An aspartate stands out among the leucines and other nonpolar residues that line this site on the target, a putative non-specific serine/threonine protein kinase from Rosa chinensis. The sequence shown may be a single domain of that protein.

Target sequence: MGLKGRLPTDIELLSELQILNLSFNKGLTGQLRALIGKLTKLVHLNLVGCSFFGPIPDAIGSLTKPSYLSLKNNSFSGPIPPSIGNLADLTFIDLSDNKLQGSIPVSNGTTLGLDKLLKARRFHFGNNQLSGPIPPRLFSSTMAMIHLLYDALWLIH

Starting design, a 67-residue minibinder: MKEITEVTLEAPDAEAIMIVIKDGDDERAEVYVKLKDGKISKNGELMIKFLKKLYGNSDKITIKFIN

Modelled complex:
């Protein structure tokens, strides 16, 4: 039981919010709306173990201050947005246990990608519907990679 | 059986934690809001409003202030 329904749009009124932890609220559902990108002071965003679905919004890239981002164990679908590459201070990112599809984005001079997360020490994106290899640029000598969980990588061929 | 979930919100001058407790058919929420200098900040007031809306604004929510 517990919390049920969608995240109220009133969350955007908390413009100075630095920590938002909603983890393990299985009744929280709906799409994570683009208004999340208005919380530009967020340092820590934890949505582990809720029932969110639909795409991770591109507006997530407006959050430039998080050191911690976890969307683990939801039903997010669609691609990993390249705009996550804007979150230059991330040290921990966990997108595992979702329904994410497509390839892991890498930058190409005009678009961003996960290879831009130079402070990230942990990338977790296992147990999704991602395809293709792990991009070699995620293993560049300028990245500190302590732990890479990689349970299920499906090559669609 | 008792189930407990929580929500944590933090801003520079405010901290709020909502605990949702379900014990069989009994469900309630307790919201703990940290005071700054004995007073609730503007961010704290916004947090209370948001948490009431998130829970559903029932007669089963209790607000508690702490220093």
């Amino acid at each position: 039981m517990g919390l049920k329904g969608r995240l109220p749009t009133d969350i955007e009124l908390l413009s100075e919010l630095q920590i938002l932890n909603l983890s393990f609220n299985k009744g929280l559902t709906g799409q994570l709306r683009a208004l999340i990108g208005k919380l530009t002071k967020l340092v820590h965003l934890n949505l582990v173990g809720c029932s969110f679905f639909g795409p991770i919004p591109d507006a997530i890239g407006s959050l430039t201050k998080p050191s911690y981002l976890s969307l683990k164990n939801n039903s997010f679908s669609g691609p990993i947005p390249p705009s996550i590459g804007n979150l230059a201070d991330l040290t921990f990112i966990d997108l595992s246990d979702n329904k994410l599809q497509g390839s892991i984005p890498v930058s190409n001079g005009t678009t961003l990608g996960l290879d831009k997360l130079l402070k990230a020490r942990r990338f977790h994106f296992g147990n999704n519907q991602l395809s293709g290899p792990i991009p070699p640029r995620l293993f560049s000598s300028t990245m500190a990679m302590i732990h890479l969980l990689y349970d299920a990588l499906w090559l669609i061929h | 059986m008792k189930e407990i979930t929580e929500v944590t919100l933090e801003a520079p001058d405010a901290e709020a934690i909502m605990i949702v407790i379900k014990d069989g058919d009994d469900e309630r929420a307790e919201v703990y809001v940290k005071l700054k200098d004995g007073k609730i900040s503007k961010n704290g007031e916004l947090m209370i409003k948001f948490l009431k809306k998130l829970y559903g604004n029932s007669d089963k929510i209790t607000i508690k202030f702490i220093n």

All structures and outcomes here are computed predictions, with no measured affinities behind them.

In the starting model, the binder's first strand pairs with the target through backbone hydrogen bonds to Q18, I19 and N21. Its second strand lies against target G2 and L3. Its first helix covers the aspartate, D10, and the neighboring target residues L7, P8, I11 and L14. Each trial makes one mutation in the best design so far and is compared with that design.

## Trial 1: T5Q

T5Q, in the binder's first strand, leaves the ranking about the same. Threonine hydrogen-bonds to target N25, whereas the longer glutamine rests against target M1 and bonds to the backbone of L3. One polar contact appears to replace another of similar value, and T5 stays.

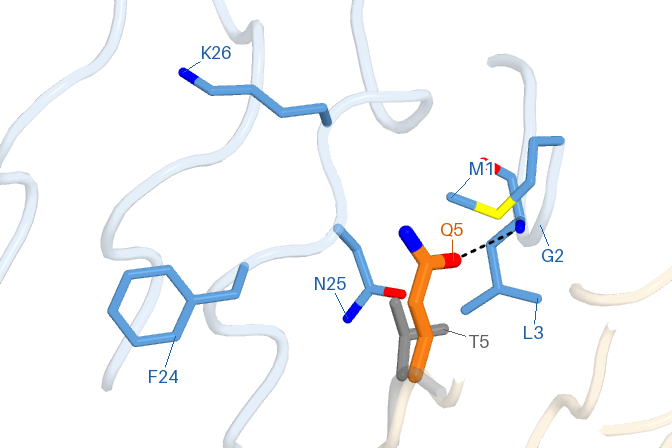
T5Q, with the old side chain in gray, the new one in orange and target residues, including M1, L3 and N25, in blue. Each close-up shows one of several predicted models, with close polar atoms joined by dashes; the discussion ignores those that don't recur across predictions.

## Trial 2: K22M

The second-strand mutation K22M ranks far lower and is discarded. The lysine only grazes target M1, yet with methionine the binder cannot be placed reliably on the target. The lost charge may matter, but so slight a contact does not explain the drop.

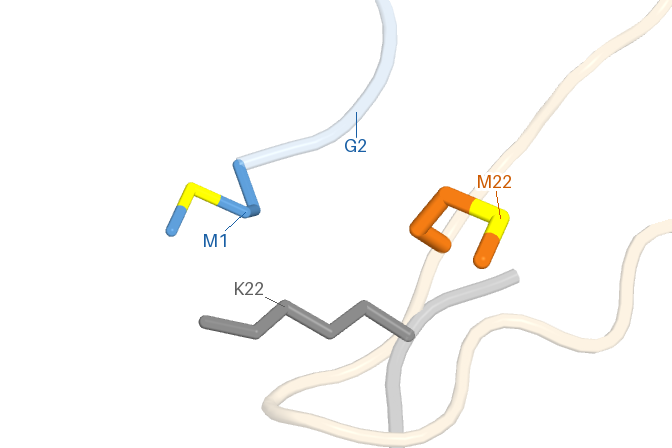
K22M, with the variant laid onto the earlier design's pose beside target M1 and G2.

## Trial 3: F50I

In the binder's helix, F50I is predicted to weaken binding. Phenylalanine spans target L7, P8, D10, I11 and L14, while the shorter, branched isoleucine no longer reaches L7 or P8. Binder N43 and L46 gain contacts around target L14, but binder T5 and E6 lose their hydrogen bonds to target N25, and V20 parts from target L3. A broad ring probably helps seat the whole binder, and F50 is retained.

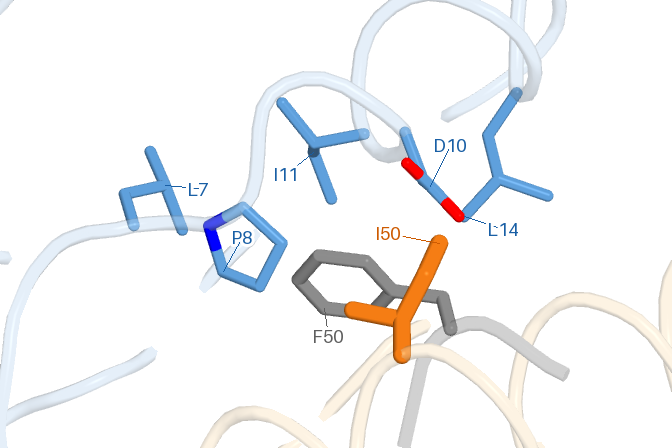
F50I among target L7, P8, D10, I11 and L14.

## Trial 4: E10S

E10S, in the first strand, ranks higher and is carried forward. Both residues make backbone hydrogen bonds with target Q18 and I19 and lie against I19, so the contacts do not account for the gain. One possibility is that a small, neutral side chain is easier to accommodate beside nonpolar I19 than a charged one.

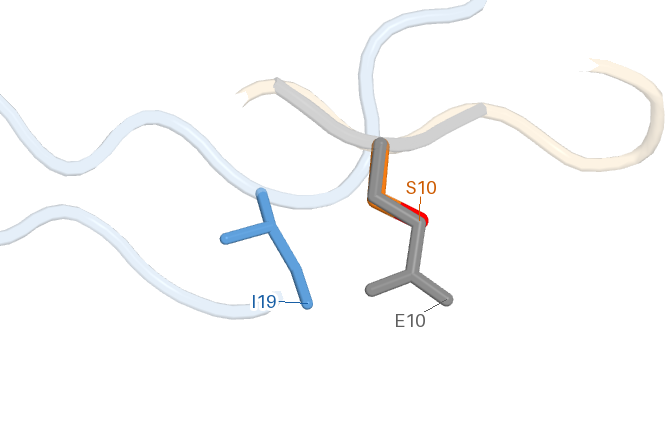
E10S next to target I19.

## Trial 5: L9M

The calculation is essentially indifferent to L9M. Leucine at this first-strand position meets target L17, and the flexible methionine also reaches L14 and L20. The cost of ordering a longer chain may cancel the added contact. The design keeps L9.

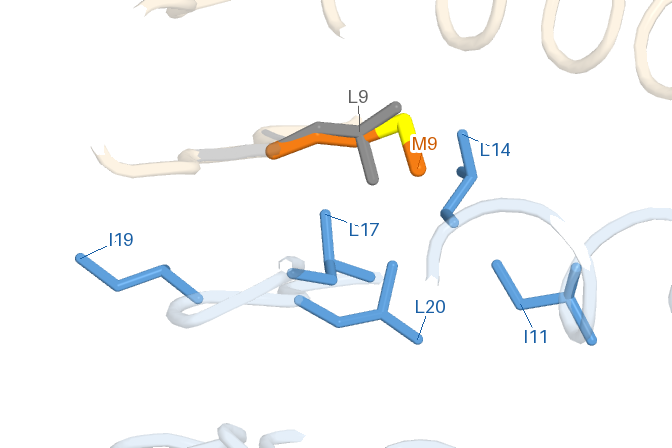
L9M with nearby target residues, including L14, L17 and L20.

## Trial 6: T5W

T5W is predicted to strengthen binding and becomes part of the best design so far, alongside E10S. The first strand gives up threonine's hydrogen bond to target N25, and tryptophan instead lies against M1, G2 and N25. Its large, flat ring seems to bridge the target's N-terminal residues and the loop carrying N25, plausibly covering enough surface to outweigh the lost bond.

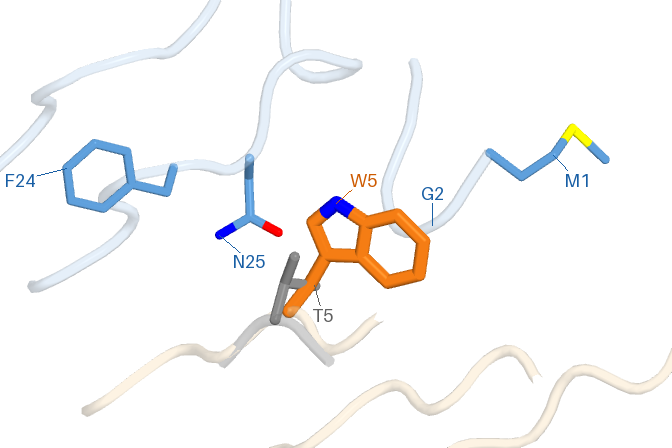
T5W near target M1, G2, F24 and N25.

## Trial 7: V7G

V7G is strongly disfavored by the calculation, so valine stays. In the middle of the first strand, V7 sits against target L22, whereas glycine has no side chain and merely brushes N21. Binder W5 shifts from target M1 and G2 toward L3, L22 and S23, and binder E6 loses its backbone hydrogen bond to target N25. The likely cost is both a lost hydrophobic contact and a looser strand, since glycine is a poor strand former.

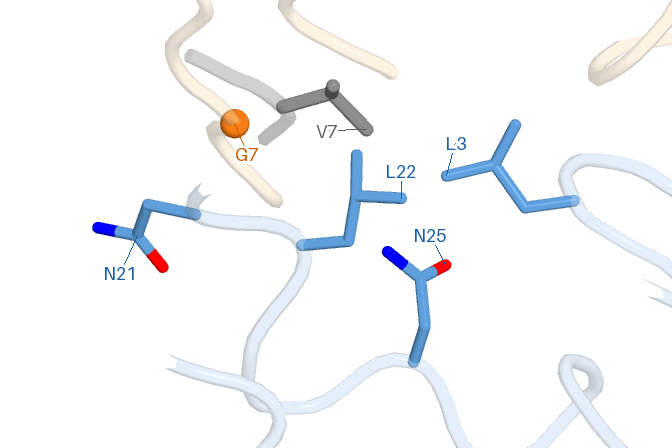
V7G with target L3, N21, L22 and N25.

## Trial 8: S10E

Restoring the original glutamate with S10E gives a design that is inferior by the score. Backbone pairing with target Q18 and I19 and the contact with I19 are unchanged, again leaving the cause unclear. The preference for serine holds with W5 present, and S10 remains.

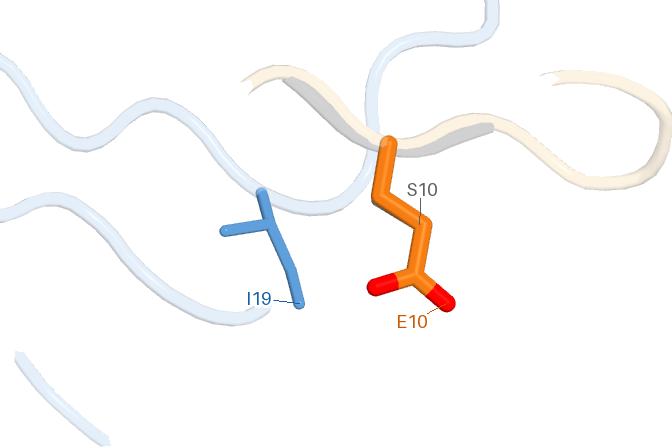
S10E beside target I19.

## Trial 9: L9F

L9F ranks lower and is not kept. From the first strand, phenylalanine touches target I11, L14 and L20 as well as leucine's partner, L17. Since flexible methionine is tolerated here, the rigid ring may crowd the space between these side chains. Touching more of the target does not necessarily mean fitting it better.

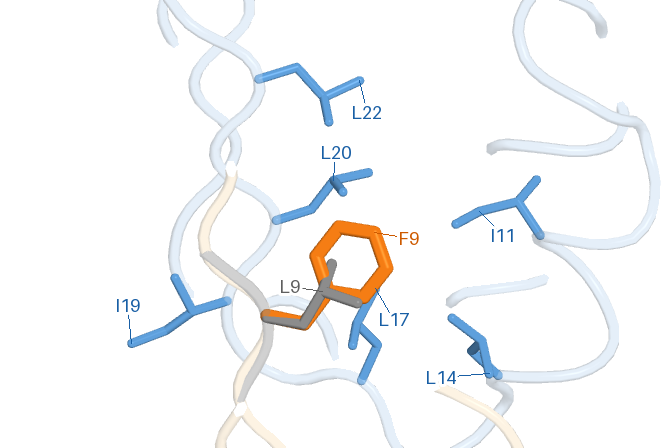
L9F among target residues including I11, L14, L17 and L20.

## Trial 10: K53S

With K53S in the helix, predicted binding is about the same. Lysine lies against target P8 and D10 and forms a salt bridge with the aspartate. Serine keeps the P8 contact and hydrogen-bonds to D10, while binder K49 takes up a salt bridge to D10 and binder L46 meets target L13. The rearrangement brings no clear advantage, so K53 stays.

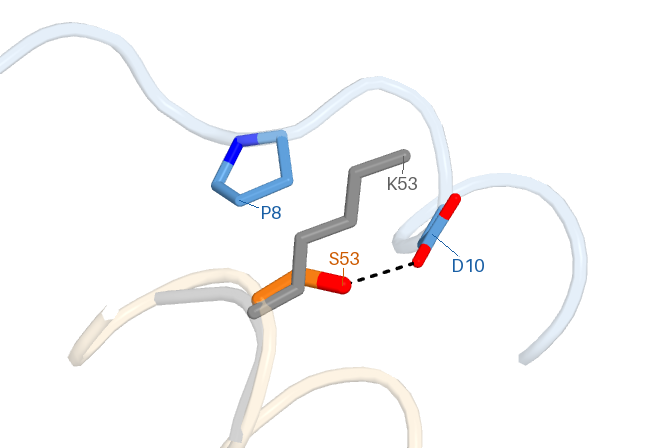
K53S facing target P8 and D10.

## Trial 11: K53N

K53N ranks about level with the best design so far and is not adopted. Asparagine also touches target P8 and replaces the salt bridge to D10 with a hydrogen bond. This time no other lysine steps in, which suggests that the charge pair contributes little.

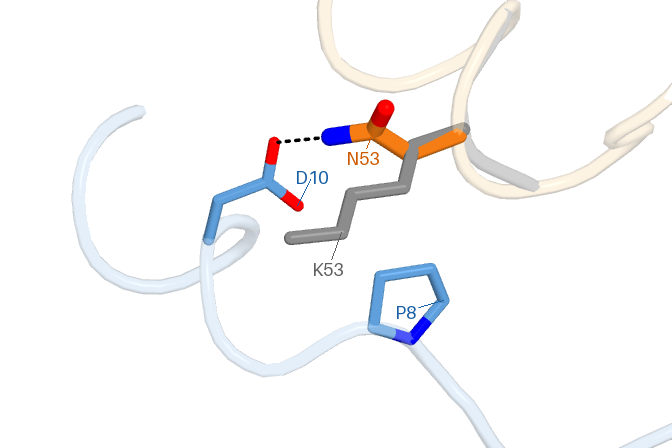
K53N beside target P8 and D10.

## Trial 12: I19R

The calculation favors I19R, in the second strand, and it joins E10S and T5W. Neither isoleucine nor arginine makes a lasting contact with the target, although the adjacent binder residue V20 gains one with target G2. The effect is presumably indirect, perhaps a small adjustment of the strand, and the contacts do not settle its cause.

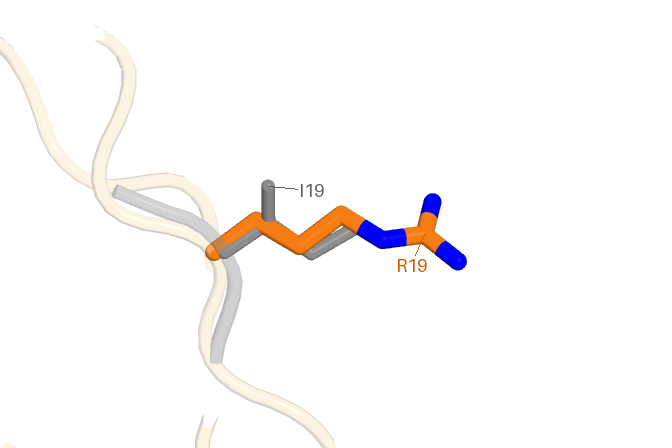
I19R, with no target residue close enough to be drawn.

## Trial 13: W5V

W5V, in the first strand, is predicted to weaken binding. Valine still meets target G2 and N25 but loses M1, which binder K22 now contacts. Although valine suits strands well, it appears too small to cover the surface that tryptophan does. W5 is retained.

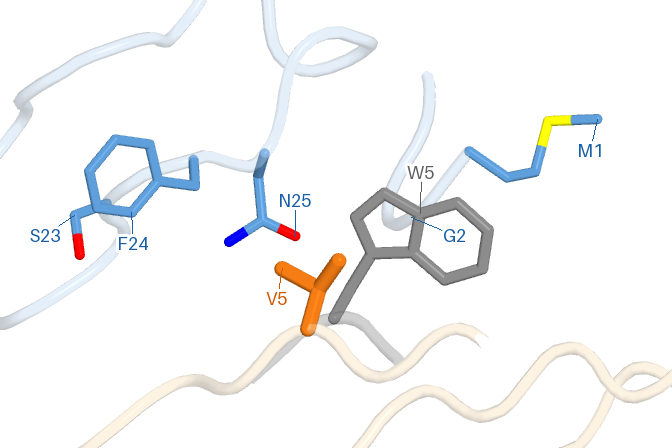
W5V near target residues including M1, G2 and N25.

## Trial 14: W5L

By the score, W5L is inferior to the best design so far, which keeps its tryptophan. Leucine makes only glancing contact with target M1, G2, F24 and N25, and binder K22 again meets M1. Together with valine, this suggests that the position rewards the breadth and flatness of tryptophan more than hydrophobicity alone.

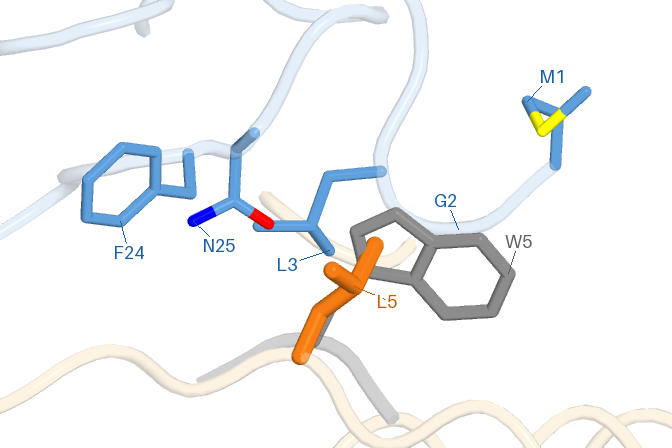
W5L with target M1, G2, L3, F24 and N25.

## Trial 15: F50Y

F50Y makes no appreciable difference to the ranking. Tyrosine preserves this helix position's contacts with target P8, D10, I11 and L14, loses L7 and adds a hydrogen bond to the backbone of P8. The shared aromatic ring probably does most of the work, and F50 stays.

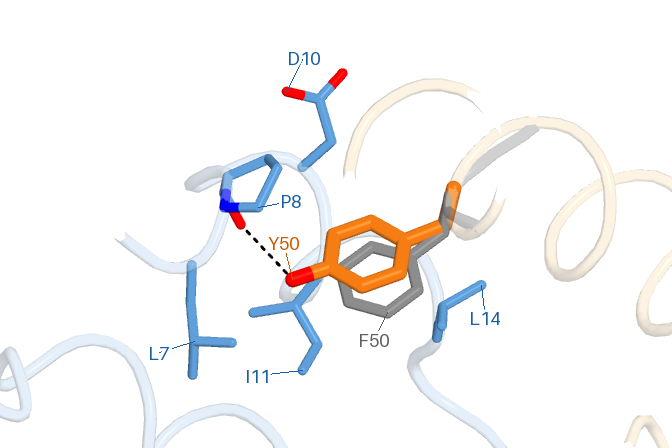
F50Y against target L7, P8, D10, I11 and L14.

## Trial 16: L46K

The helix mutation L46K is neither favored nor disfavored, and it is not carried forward. Leucine and lysine both just skim target L13 and L14. The position seems to lie at the rim of the interface, where a charge can remain in water.

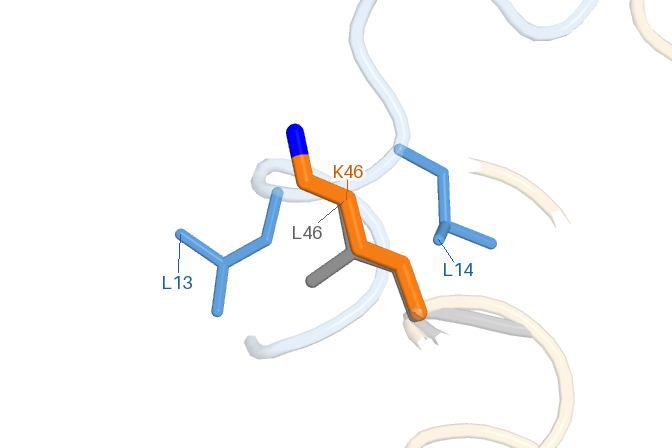
L46K near target L13 and L14.

## Trial 17: F50W

Predicted binding holds roughly steady with F50W. Tryptophan keeps all of phenylalanine's target partners and adds a hydrogen bond to the backbone of P8, while binder L46 settles against target L14. The patch apparently has room for a larger ring but gains little from it, so F50 remains.

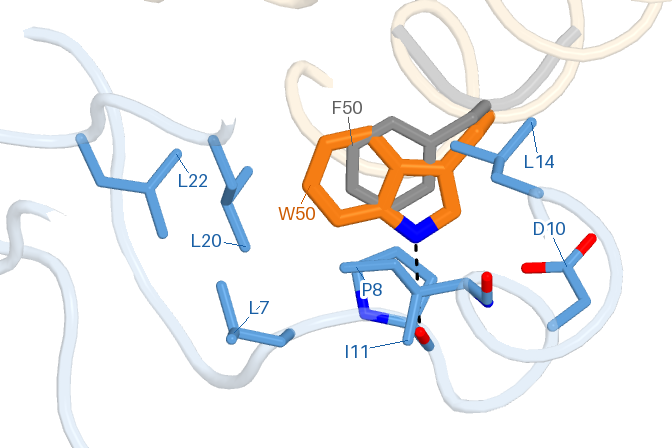
F50W among target residues including L7, P8, D10, I11 and L14.

## Trial 18: K53I

K53I ranks about the same, leaving lysine in place. Isoleucine touches target P8 and D10 but cannot form the salt bridge. Elsewhere, binder N43 gains a hydrogen bond to target E16, and binder F50 loses contact with target L7. Like serine and asparagine, this suggests that the salt bridge is dispensable, perhaps because water competes well for both charges.

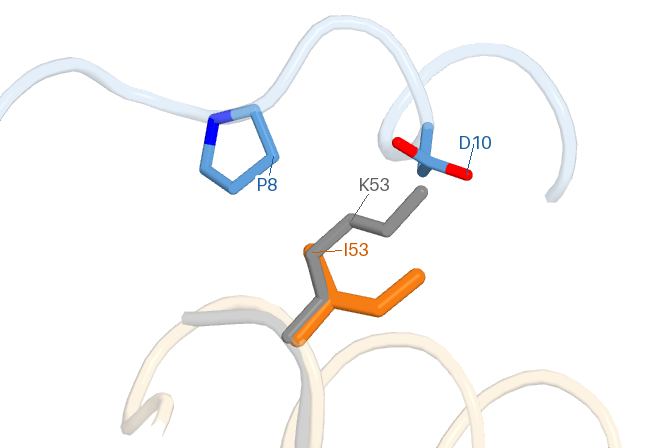
K53I next to target P8 and D10.

## The final design

The best design overall carries T5W, E10S and I19R. It ranks far higher than the starting design, and its interface is predicted with confidence.

Final sequence: MKEIWEVTLSAPDAEAIMRVIKDGDDERAEVYVKLKDGKISKNGELMIKFLKKLYGNSDKITIKFIN

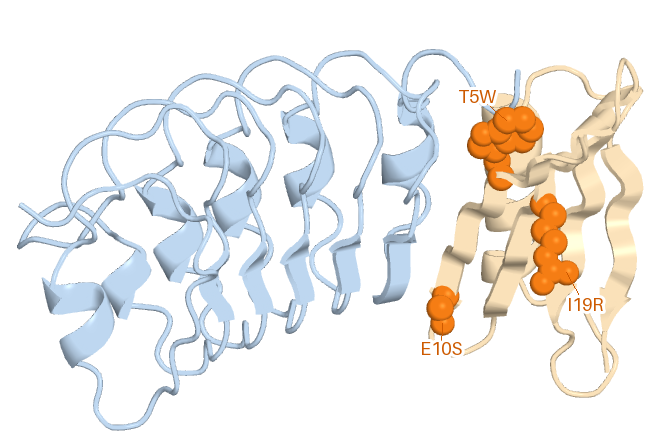
The whole final complex, with the target in pale blue, the binder in pale orange and the side chains that differ from the start as orange spheres.

## What the target wants from a binder

The predictions favor a binder that pairs a strand with the target and covers the nonpolar surface beside it. Binder T8 and S10 make the backbone pairing with target N21, Q18 and I19, and binder E6 bonds to target N25. Binder M18, V20, L54 and Y55 gather around target L3, while binder E27 bonds to the backbone of target M1 and G2, though no trial tests this group.

Along the binder's first strand, the favored side chains are a broad tryptophan at position 5, valine at 7 against target L22, leucine or methionine at 9, and serine over glutamate at 10. In the second strand, arginine is preferred to isoleucine at 19 despite having no steady partner on the target. In the helix, position 50 does best with an aromatic ring, and phenylalanine, tyrosine and tryptophan serve about equally. Position 46 accepts lysine, and position 53 needs no positive charge even though it faces target D10.

The changes to avoid, by these predictions, are a smaller aliphatic residue at binder position 5 or 50, phenylalanine at 9, glutamate at 10 and, above all, glycine at 7 or methionine in place of K22.